# Nanobody mutations against a DUF370 protein

The target is a DUF370 domain-containing protein from Bacillota, possibly just one domain of it.

Target sequence: MYIHLGHVTLTALKNIVGIFDMDTATVQKATRNFLRQGEINHEIINVSNELPKTFVVCERKGVKKTYISPVAVGTLEKRLNRKL

The binder is a 119-residue nanobody, numbered sequentially along its chain rather than by an antibody scheme.

Starting sequence: QVQLVESGGGLVQAGGSLRLSCTASGRTSDLSADAWFRQAPGKEREFLATVYYSSGLTYYMDSVKGRFTISRDKGKNTVYLQMDSLKPEDTAVYYCTADDKYLPDYDYWGQGTQVTVSS

A model of the two together, with the target as the first chain:
């Protein structure tokens, strides 16, 4: 079961750890540090050339990926609820 | 509704600088981010940079990182794009945009301002 993150990017629902709004979630310093560390570790994947609205934290077998998505968090949550 | 008006475009020689401005009016309390896009002739519109209202976080595409700086004057409802080390390939119409926190997938757009970089 897969969910669309924008453009041609898909991810498996079972790998999603969390879905976060770029504006409100990054108010917290811990969140900004998480994204900075992800950039250093080459874990960040930008899914399109559009305005980033959401970041989606994924993990599979110890491998972390964070997708920077132009899809609003509310839209992604609706997509998740329909598949669950 | 929110209206966005860009200014500051013009002609500049390669290696030069320009500062673009975008002033927002209307229901600006509903906005969550300001952003800049550009569109060169014959190309698709591309996202360049954003600044988020709540966190102040900025995000840049690699093509402009280190050369362009986005900033926001909260008191004036104005966002800026400082463009340094301009190249002829930066020639485009530059658009200011804003994201509405309550209307997913809806972005406000300005009319655009022309930037021309001569070699």
């Amino acid at each position: 079961m897969y969910i669309h993150l924008g453009h041609v990017t898909l991810t498996a629902l079972k790998n999603i750890v969390g879905i976060f709004d770029m504006d409100t979630a990054t108010v917290q310093k811990a969140t900004r540090n998480f994204l900075r560390q992800g950039e250093i570790n080459h874990e960040i994947i930008n899914v399109s050339n559009e305005l980033p609205k959401t970041f989606v934290v994924c993990e599979r077998k110890g491998v972390k990926k964070t997708y920077i998505s132009p899809v609003a968090v509310g839209t992604l949550e609706k997509r998740l609820n329909r598949k669950l | 509704q929110v209206q966005l008006v860009e200014s500051g475009g013009g002609l500049v020689q390669a290696g030069g600088s320009l500062r673009l401005s975008c002033t927002a009016s209307g229901r600006t309390s509903d906005l969550s981010a300001d952003a800049w896009f550009r569109q060169a002739p014959g190309k698709e519109r591309e996202f360049l940079a954003t600044v988020y209202y709540s966190s102040g976080l900025t995000y840049y595409m690699d093509s402009v990182k280190g050369r362009f700086t986005i900033s926001r004057d909260k008191g004036k409802n104005t966002v800026y794009l400082q463009m340094d080390s301009l190249k002829p390939e930066d020639t485009a119409v530059y658009y200011c945009t804003a994201d509405d926190k309550y209307l997913p997938d809806y972005d406000y757009w300005g009319q655009g301002t022309q930037v021309t970089v001569s070699s």

The target's site includes a helical stretch with Met22, Asp23, Thr26 and Val27, and a loop from Asn49 to Pro52 leading into Lys53. The binder's CDR1 and CDR2 meet the helical stretch, its framework residues Phe37 and Phe47 lie against the loop, and its CDR3 reaches Lys53.

All structures and outcomes here are computed, and none has been tested experimentally. Each trial is compared with the working design, the best so far.

## Trial 1: S32E

Would you expect S32E to destabilise the complex?

Prediction: Yes, severely. The binder's Ser32, in CDR1, rests against the target's Asp23. With glutamate there is no reliable pose, plausibly because two negative charges meet.

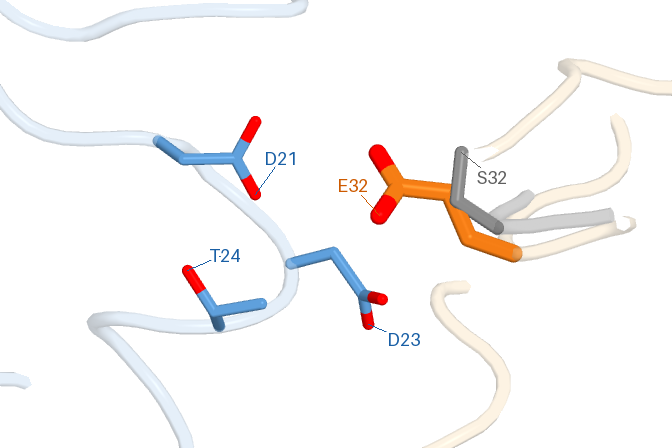
S32E overlaid on the earlier pose near target Asp21, Asp23 and Thr24, with the old side chain gray, the new one orange and target residues blue. Throughout, dashed lines are the polar contacts of just the one model drawn; only those that persist from model to model count as bonds in the text.

## Trial 2: Y59D

How does Y59D alter recognition of the target?

Prediction: Recognition worsens sharply. The binder's Tyr59, in CDR2, hydrogen-bonds to the target's Asn46 and lies against Pro52. Short, charged aspartate probably cannot do either job, and the pose becomes uncertain.

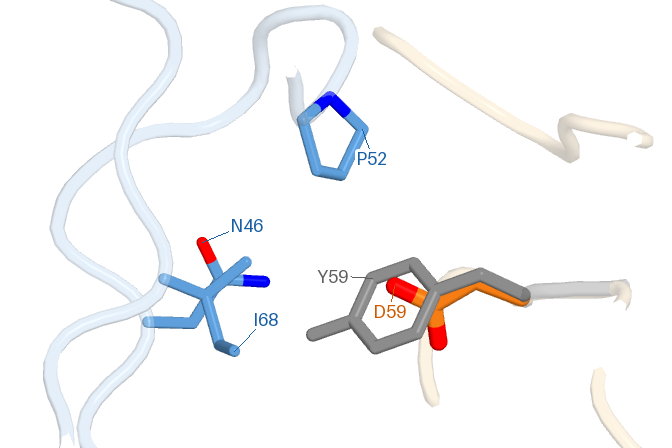
Y59D overlaid on the earlier pose near target Asn46, Pro52 and Ile68.

## Trial 3: S55R

With S55R, would the binder hold the target more firmly?

Prediction: Yes, more firmly. The binder's Ser55, in CDR2, hydrogen-bonds to the target's Thr26 and touches Val27. Arginine gives up Thr26 but lies along Val27 and the target's Arg32, despite the like charge. Elsewhere, binder Tyr59 gains target Met22, while binder Asp107 loses its salt bridge to target Lys53. These mixed changes do not clearly explain the gain. S55R joins the working design.

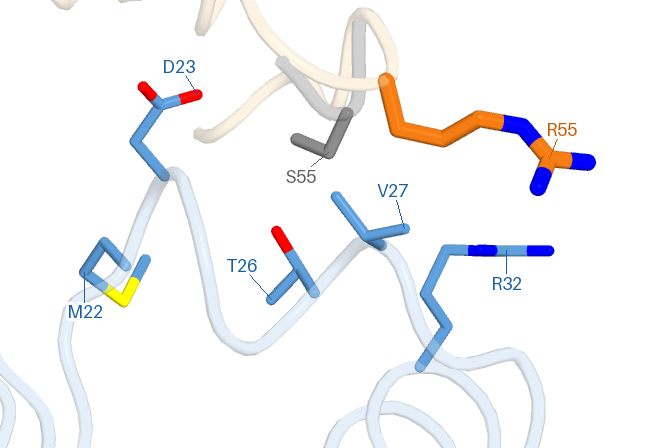
S55R with target Thr26, Val27 and Arg32.

## Trial 4: T50R

Is T50R likely to destabilise the complex?

Prediction: Yes, greatly. The binder's Thr50, in CDR2, only grazes the target's Leu51 and Pro52. Arginine yields no dependable pose, perhaps because its bulk and charge fit poorly beside these nonpolar residues.

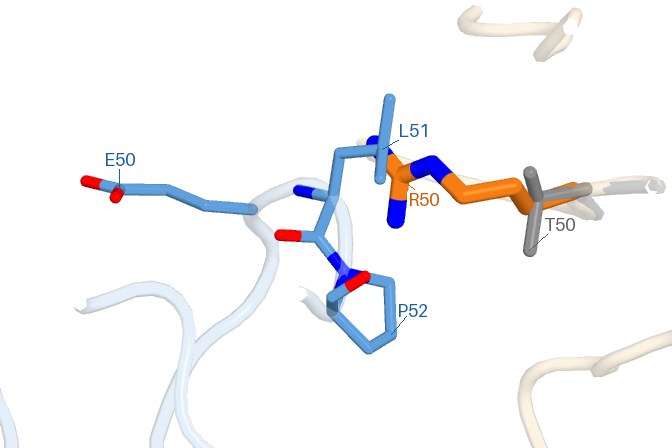
T50R overlaid on the earlier pose near target Glu50, Leu51 and Pro52.

## Trial 5: S54R and R55N

What do S54R and R55N do to recognition?

Prediction: Recognition becomes far worse, with no trustworthy pose. The binder's Ser54, in CDR2, hydrogen-bonds to the target's Asp23 through both backbone and hydroxyl, while Arg55 leans on target Val27 and Arg32. Either replacement could be responsible.

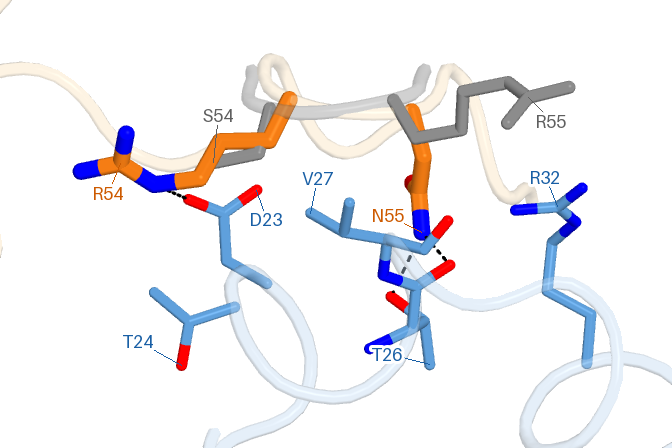
S54R and R55N with target Asp23, Val27 and Arg32.

## Trial 6: S32R and S54R

Would S32R with S54R give a firmer hold?

Prediction: No, a weaker one. The binder's new Arg32 keeps serine's contact with target Asp23 and adds a salt bridge to Asp21. Binder Arg54 retains the backbone bond to Asp23 and touches Thr24 and Val27, but lacks the hydroxyl's bond. Binder Tyr59 also loses target Met22. The losses may outweigh the gains, though neither mutation is isolated.

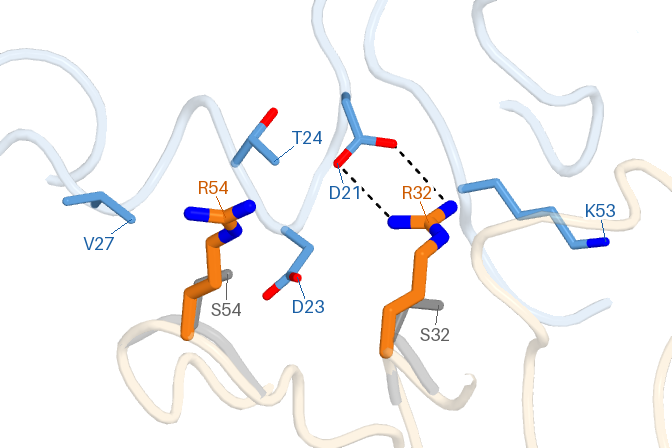
S32R and S54R with target Asp21, Asp23, Thr24 and Val27.

## Trial 7: S54N and Y59F

Should S54N with Y59F destabilise the complex?

Prediction: Yes, markedly, leaving the pose unresolved. Each removes a binder hydroxyl that bonds to the target, Ser54's to Asp23 and Tyr59's to Asn46. Keeping a polar group at one position and a ring at the other appears insufficient.

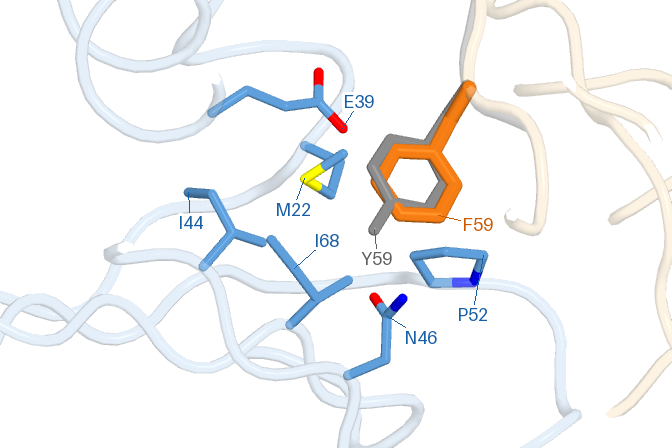
Y59F with target Met22, Asn46, Pro52 and Ile68.

## Trial 8: Y52S and L57F

How does recognition respond to Y52S and L57F?

Prediction: It deteriorates badly, and no convincing pose emerges. In CDR2, the binder's Tyr52 lies against the target's Met22 and Asp23 and hydrogen-bonds to the backbone of Pro52, while Leu57 touches target Thr26. One side chain shrinks as the other grows, and this trial cannot separate their effects.

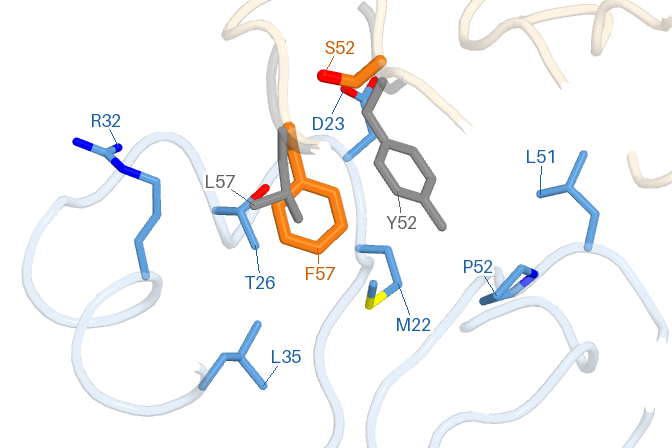
Y52S and L57F overlaid on the earlier pose near target Met22, Asp23, Thr26 and Pro52.

## Trial 9: Y52I

Given Y52I, would the binder grip more tightly?

Prediction: No, far less tightly, with no reliable pose. The binder's Tyr52 links the target's helical stretch to the loop at Pro52. Isoleucine is hydrophobic but probably lacks the reach, and has no hydroxyl for the hydrogen bond.

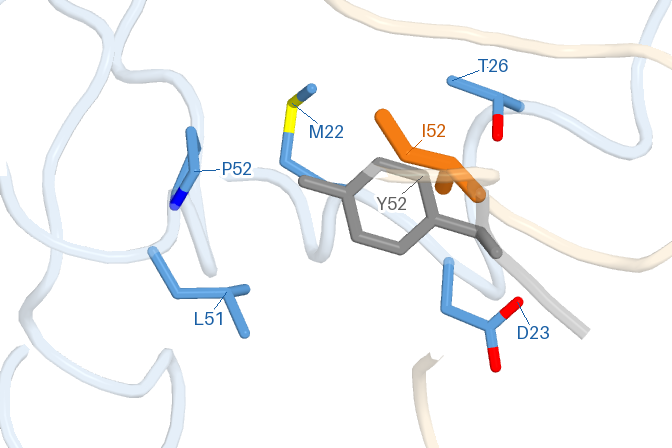
Y52I overlaid on the earlier pose near target Met22, Asp23 and Pro52.

## Trial 10: Y59G

Would you expect Y59G to destabilise the complex?

Prediction: Yes, severely. The binder's Tyr59 now touches the target's Met22, Asn46, Pro52 and Ile68. Glycine removes the whole side chain, including its bond to Asn46, which likely explains why the pose becomes uncertain.

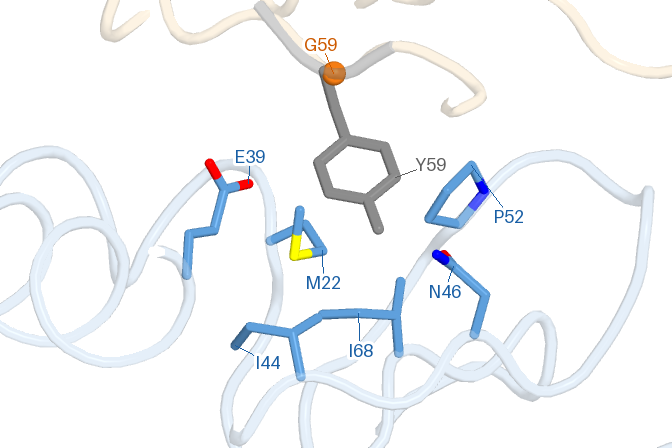
Y59G overlaid on the earlier pose near target Met22, Asn46, Pro52 and Ile68.

## Trial 11: R55Q

How does R55Q affect recognition?

Prediction: Recognition worsens. Like the binder's Arg55, glutamine touches the target's Val27 and Arg32, and it also removes the close pairing of positive charges. The contacts do not explain the decline.

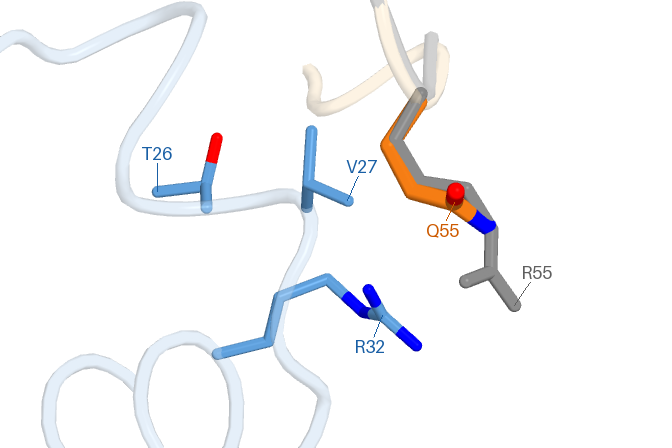
R55Q with target Thr26, Val27 and Arg32.

## Trial 12: Y52S

Would Y52S alone make the hold firmer?

Prediction: No, much weaker, with no dependable pose. Serine keeps a hydroxyl but is probably too short to reach the backbone of target Pro52 or cover Met22 as the binder's tyrosine does. This mutation alone could account for trial 8.

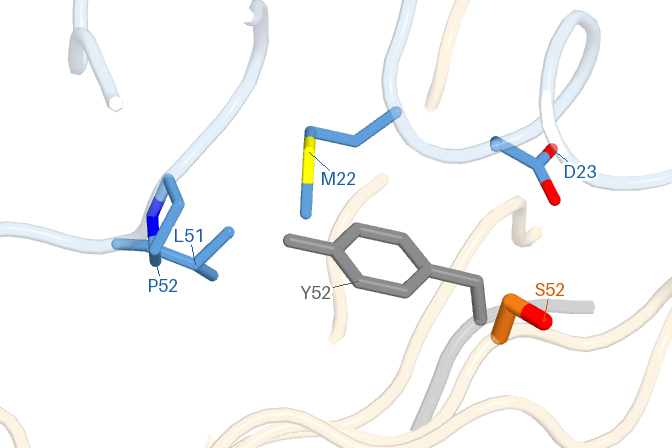
Y52S overlaid on the earlier pose near target Met22, Asp23 and Pro52.

## Trial 13: S54T and P104V

Are S54T and P104V likely to destabilise the complex?

Prediction: Yes, greatly, and the pose is unresolved. Threonine adds a methyl group where the binder's Ser54 meets target Asp23. In CDR3, Pro104 touches target Ala72 and makes a backbone hydrogen bond to Lys53, and valine may loosen that loop. Either change could be the cause.

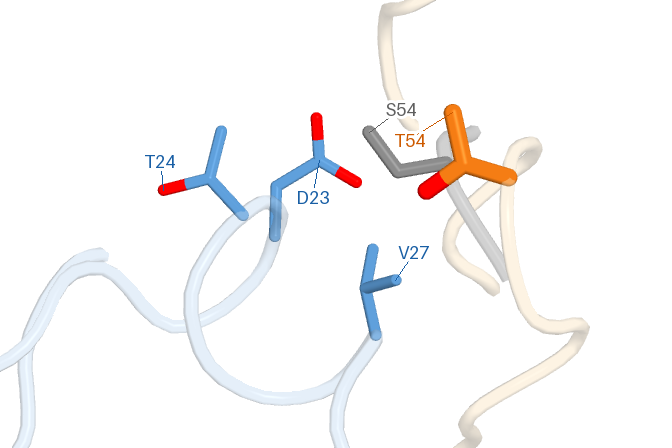
S54T overlaid on the earlier pose near target Asp23, Thr24 and Val27.

## Trial 14: S54H and Y59T

What happens to recognition with S54H and Y59T?

Prediction: It worsens sharply, leaving no trustworthy pose. Histidine at binder position 54 may crowd the target's Asp23, while threonine at 59 likely falls short of Asn46 and Ile68. Their shares of the loss are unknown.

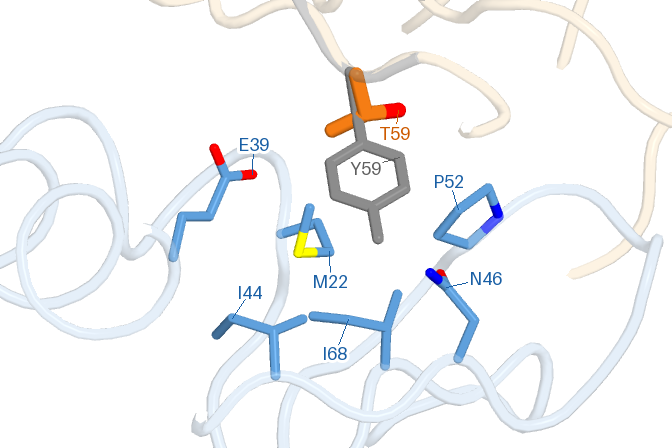
Y59T overlaid on the earlier pose near target Met22, Asn46, Pro52 and Ile68.

## Trial 15: S32D

With S32D, would the binder hold on more firmly?

Prediction: No, far less firmly, with no convincing pose. Like glutamate in trial 1, aspartate replaces the binder's neutral serine with an acid beside target Asp23. Similar results at both lengths point to charge repulsion.

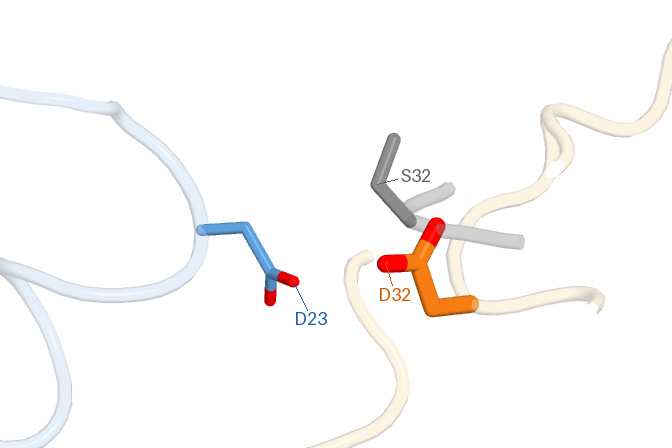
S32D overlaid on the earlier pose near target Asp23.

## Trial 16: L57F

Should L57F alone destabilise the complex?

Prediction: No, the complex is likely stabilised. The binder's Leu57 touches only the target's Thr26, whereas phenylalanine also reaches Arg32 and Leu35, so its broad ring seems to cover this surface better. Binder Asp107 also regains its salt bridge to target Lys53. In trial 8, Y52S apparently masked this benefit. L57F joins S55R in the working design.

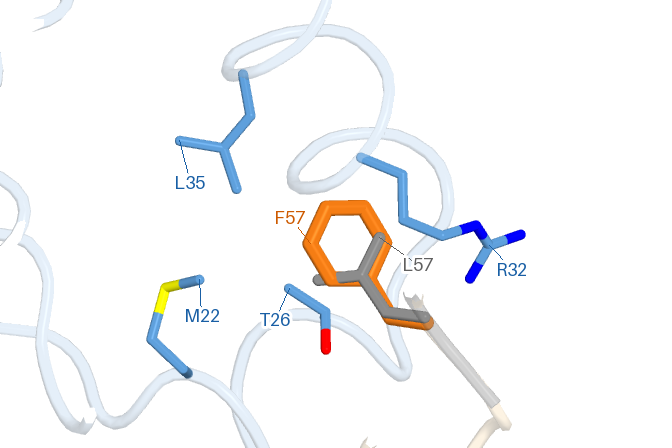
L57F with target Thr26, Arg32 and Leu35.

## Trial 17: D99L

How does D99L change recognition?

Prediction: Recognition is essentially unchanged. The binder's Asp99, in CDR3, forms a salt bridge with the target's Lys53. Leucine instead rests against Lys53 and Leu51, while binder Ser32 loses touch with target Asp23. Nonpolar contact may roughly offset the losses. The working design keeps Asp99.

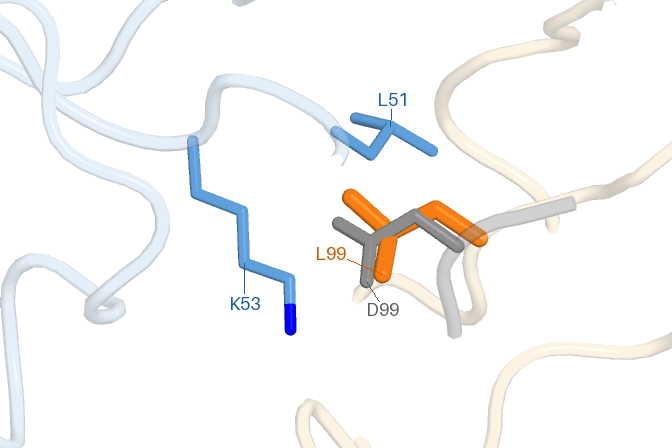
D99L with target Leu51 and Lys53.

## Trial 18: S32K and D99Y

Would S32K with D99Y give a firmer hold?

Prediction: Yes, a firmer one. Where the binder's Ser32 simply touches target Asp23, lysine adds salt bridges to both Asp21 and Asp23. Binder Tyr99 trades aspartate's salt bridge for packing against target Leu51 and Lys53, while binder Phe47 loses Leu51. Both new side chains suit their surroundings chemically, but neither can be credited alone. Both enter the working design.

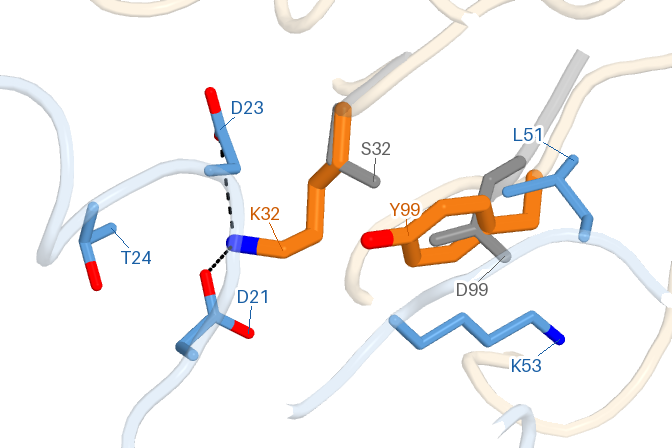
S32K and D99Y with target Asp21, Asp23, Leu51 and Lys53.

## The resulting design

The best design carries S32K, S55R, L57F and D99Y. It is predicted to be far better than the start, with a confidently modelled interface.

Final sequence: QVQLVESGGGLVQAGGSLRLSCTASGRTSDLKADAWFRQAPGKEREFLATVYYSRGFTYYMDSVKGRFTISRDKGKNTVYLQMDSLKPEDTAVYYCTAYDKYLPDYDYWGQGTQVTVSS

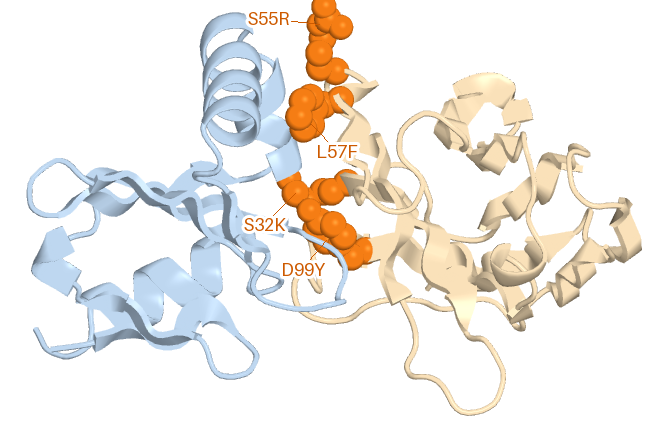
The final complex, with the target pale blue, the binder pale orange and the mutated side chains as orange spheres.

## What this target wants

The predictions favor an interface centred on CDR2. The binder's Tyr52 and Tyr59 each supply a ring for packing and a hydroxyl that bonds to the target, at the Pro52 backbone and Asn46 respectively. Small, polar Ser54 suits the target's Asp23, although it is only ever replaced alongside another mutation. Phenylalanine at binder position 57 covers target Thr26, Arg32 and Leu35, and arginine beats serine and glutamine at 55 for unclear reasons.

Around this centre, the modelled interface pairs binder Lys32 with target Asp21 and Asp23, and binder Tyr99 with target Leu51 and Lys53, a combination supported only jointly. Position 99 tolerates losing its charge. The predictions disfavor acids at binder position 32, arginine at 50 and smaller substitutes for Tyr52 or Tyr59.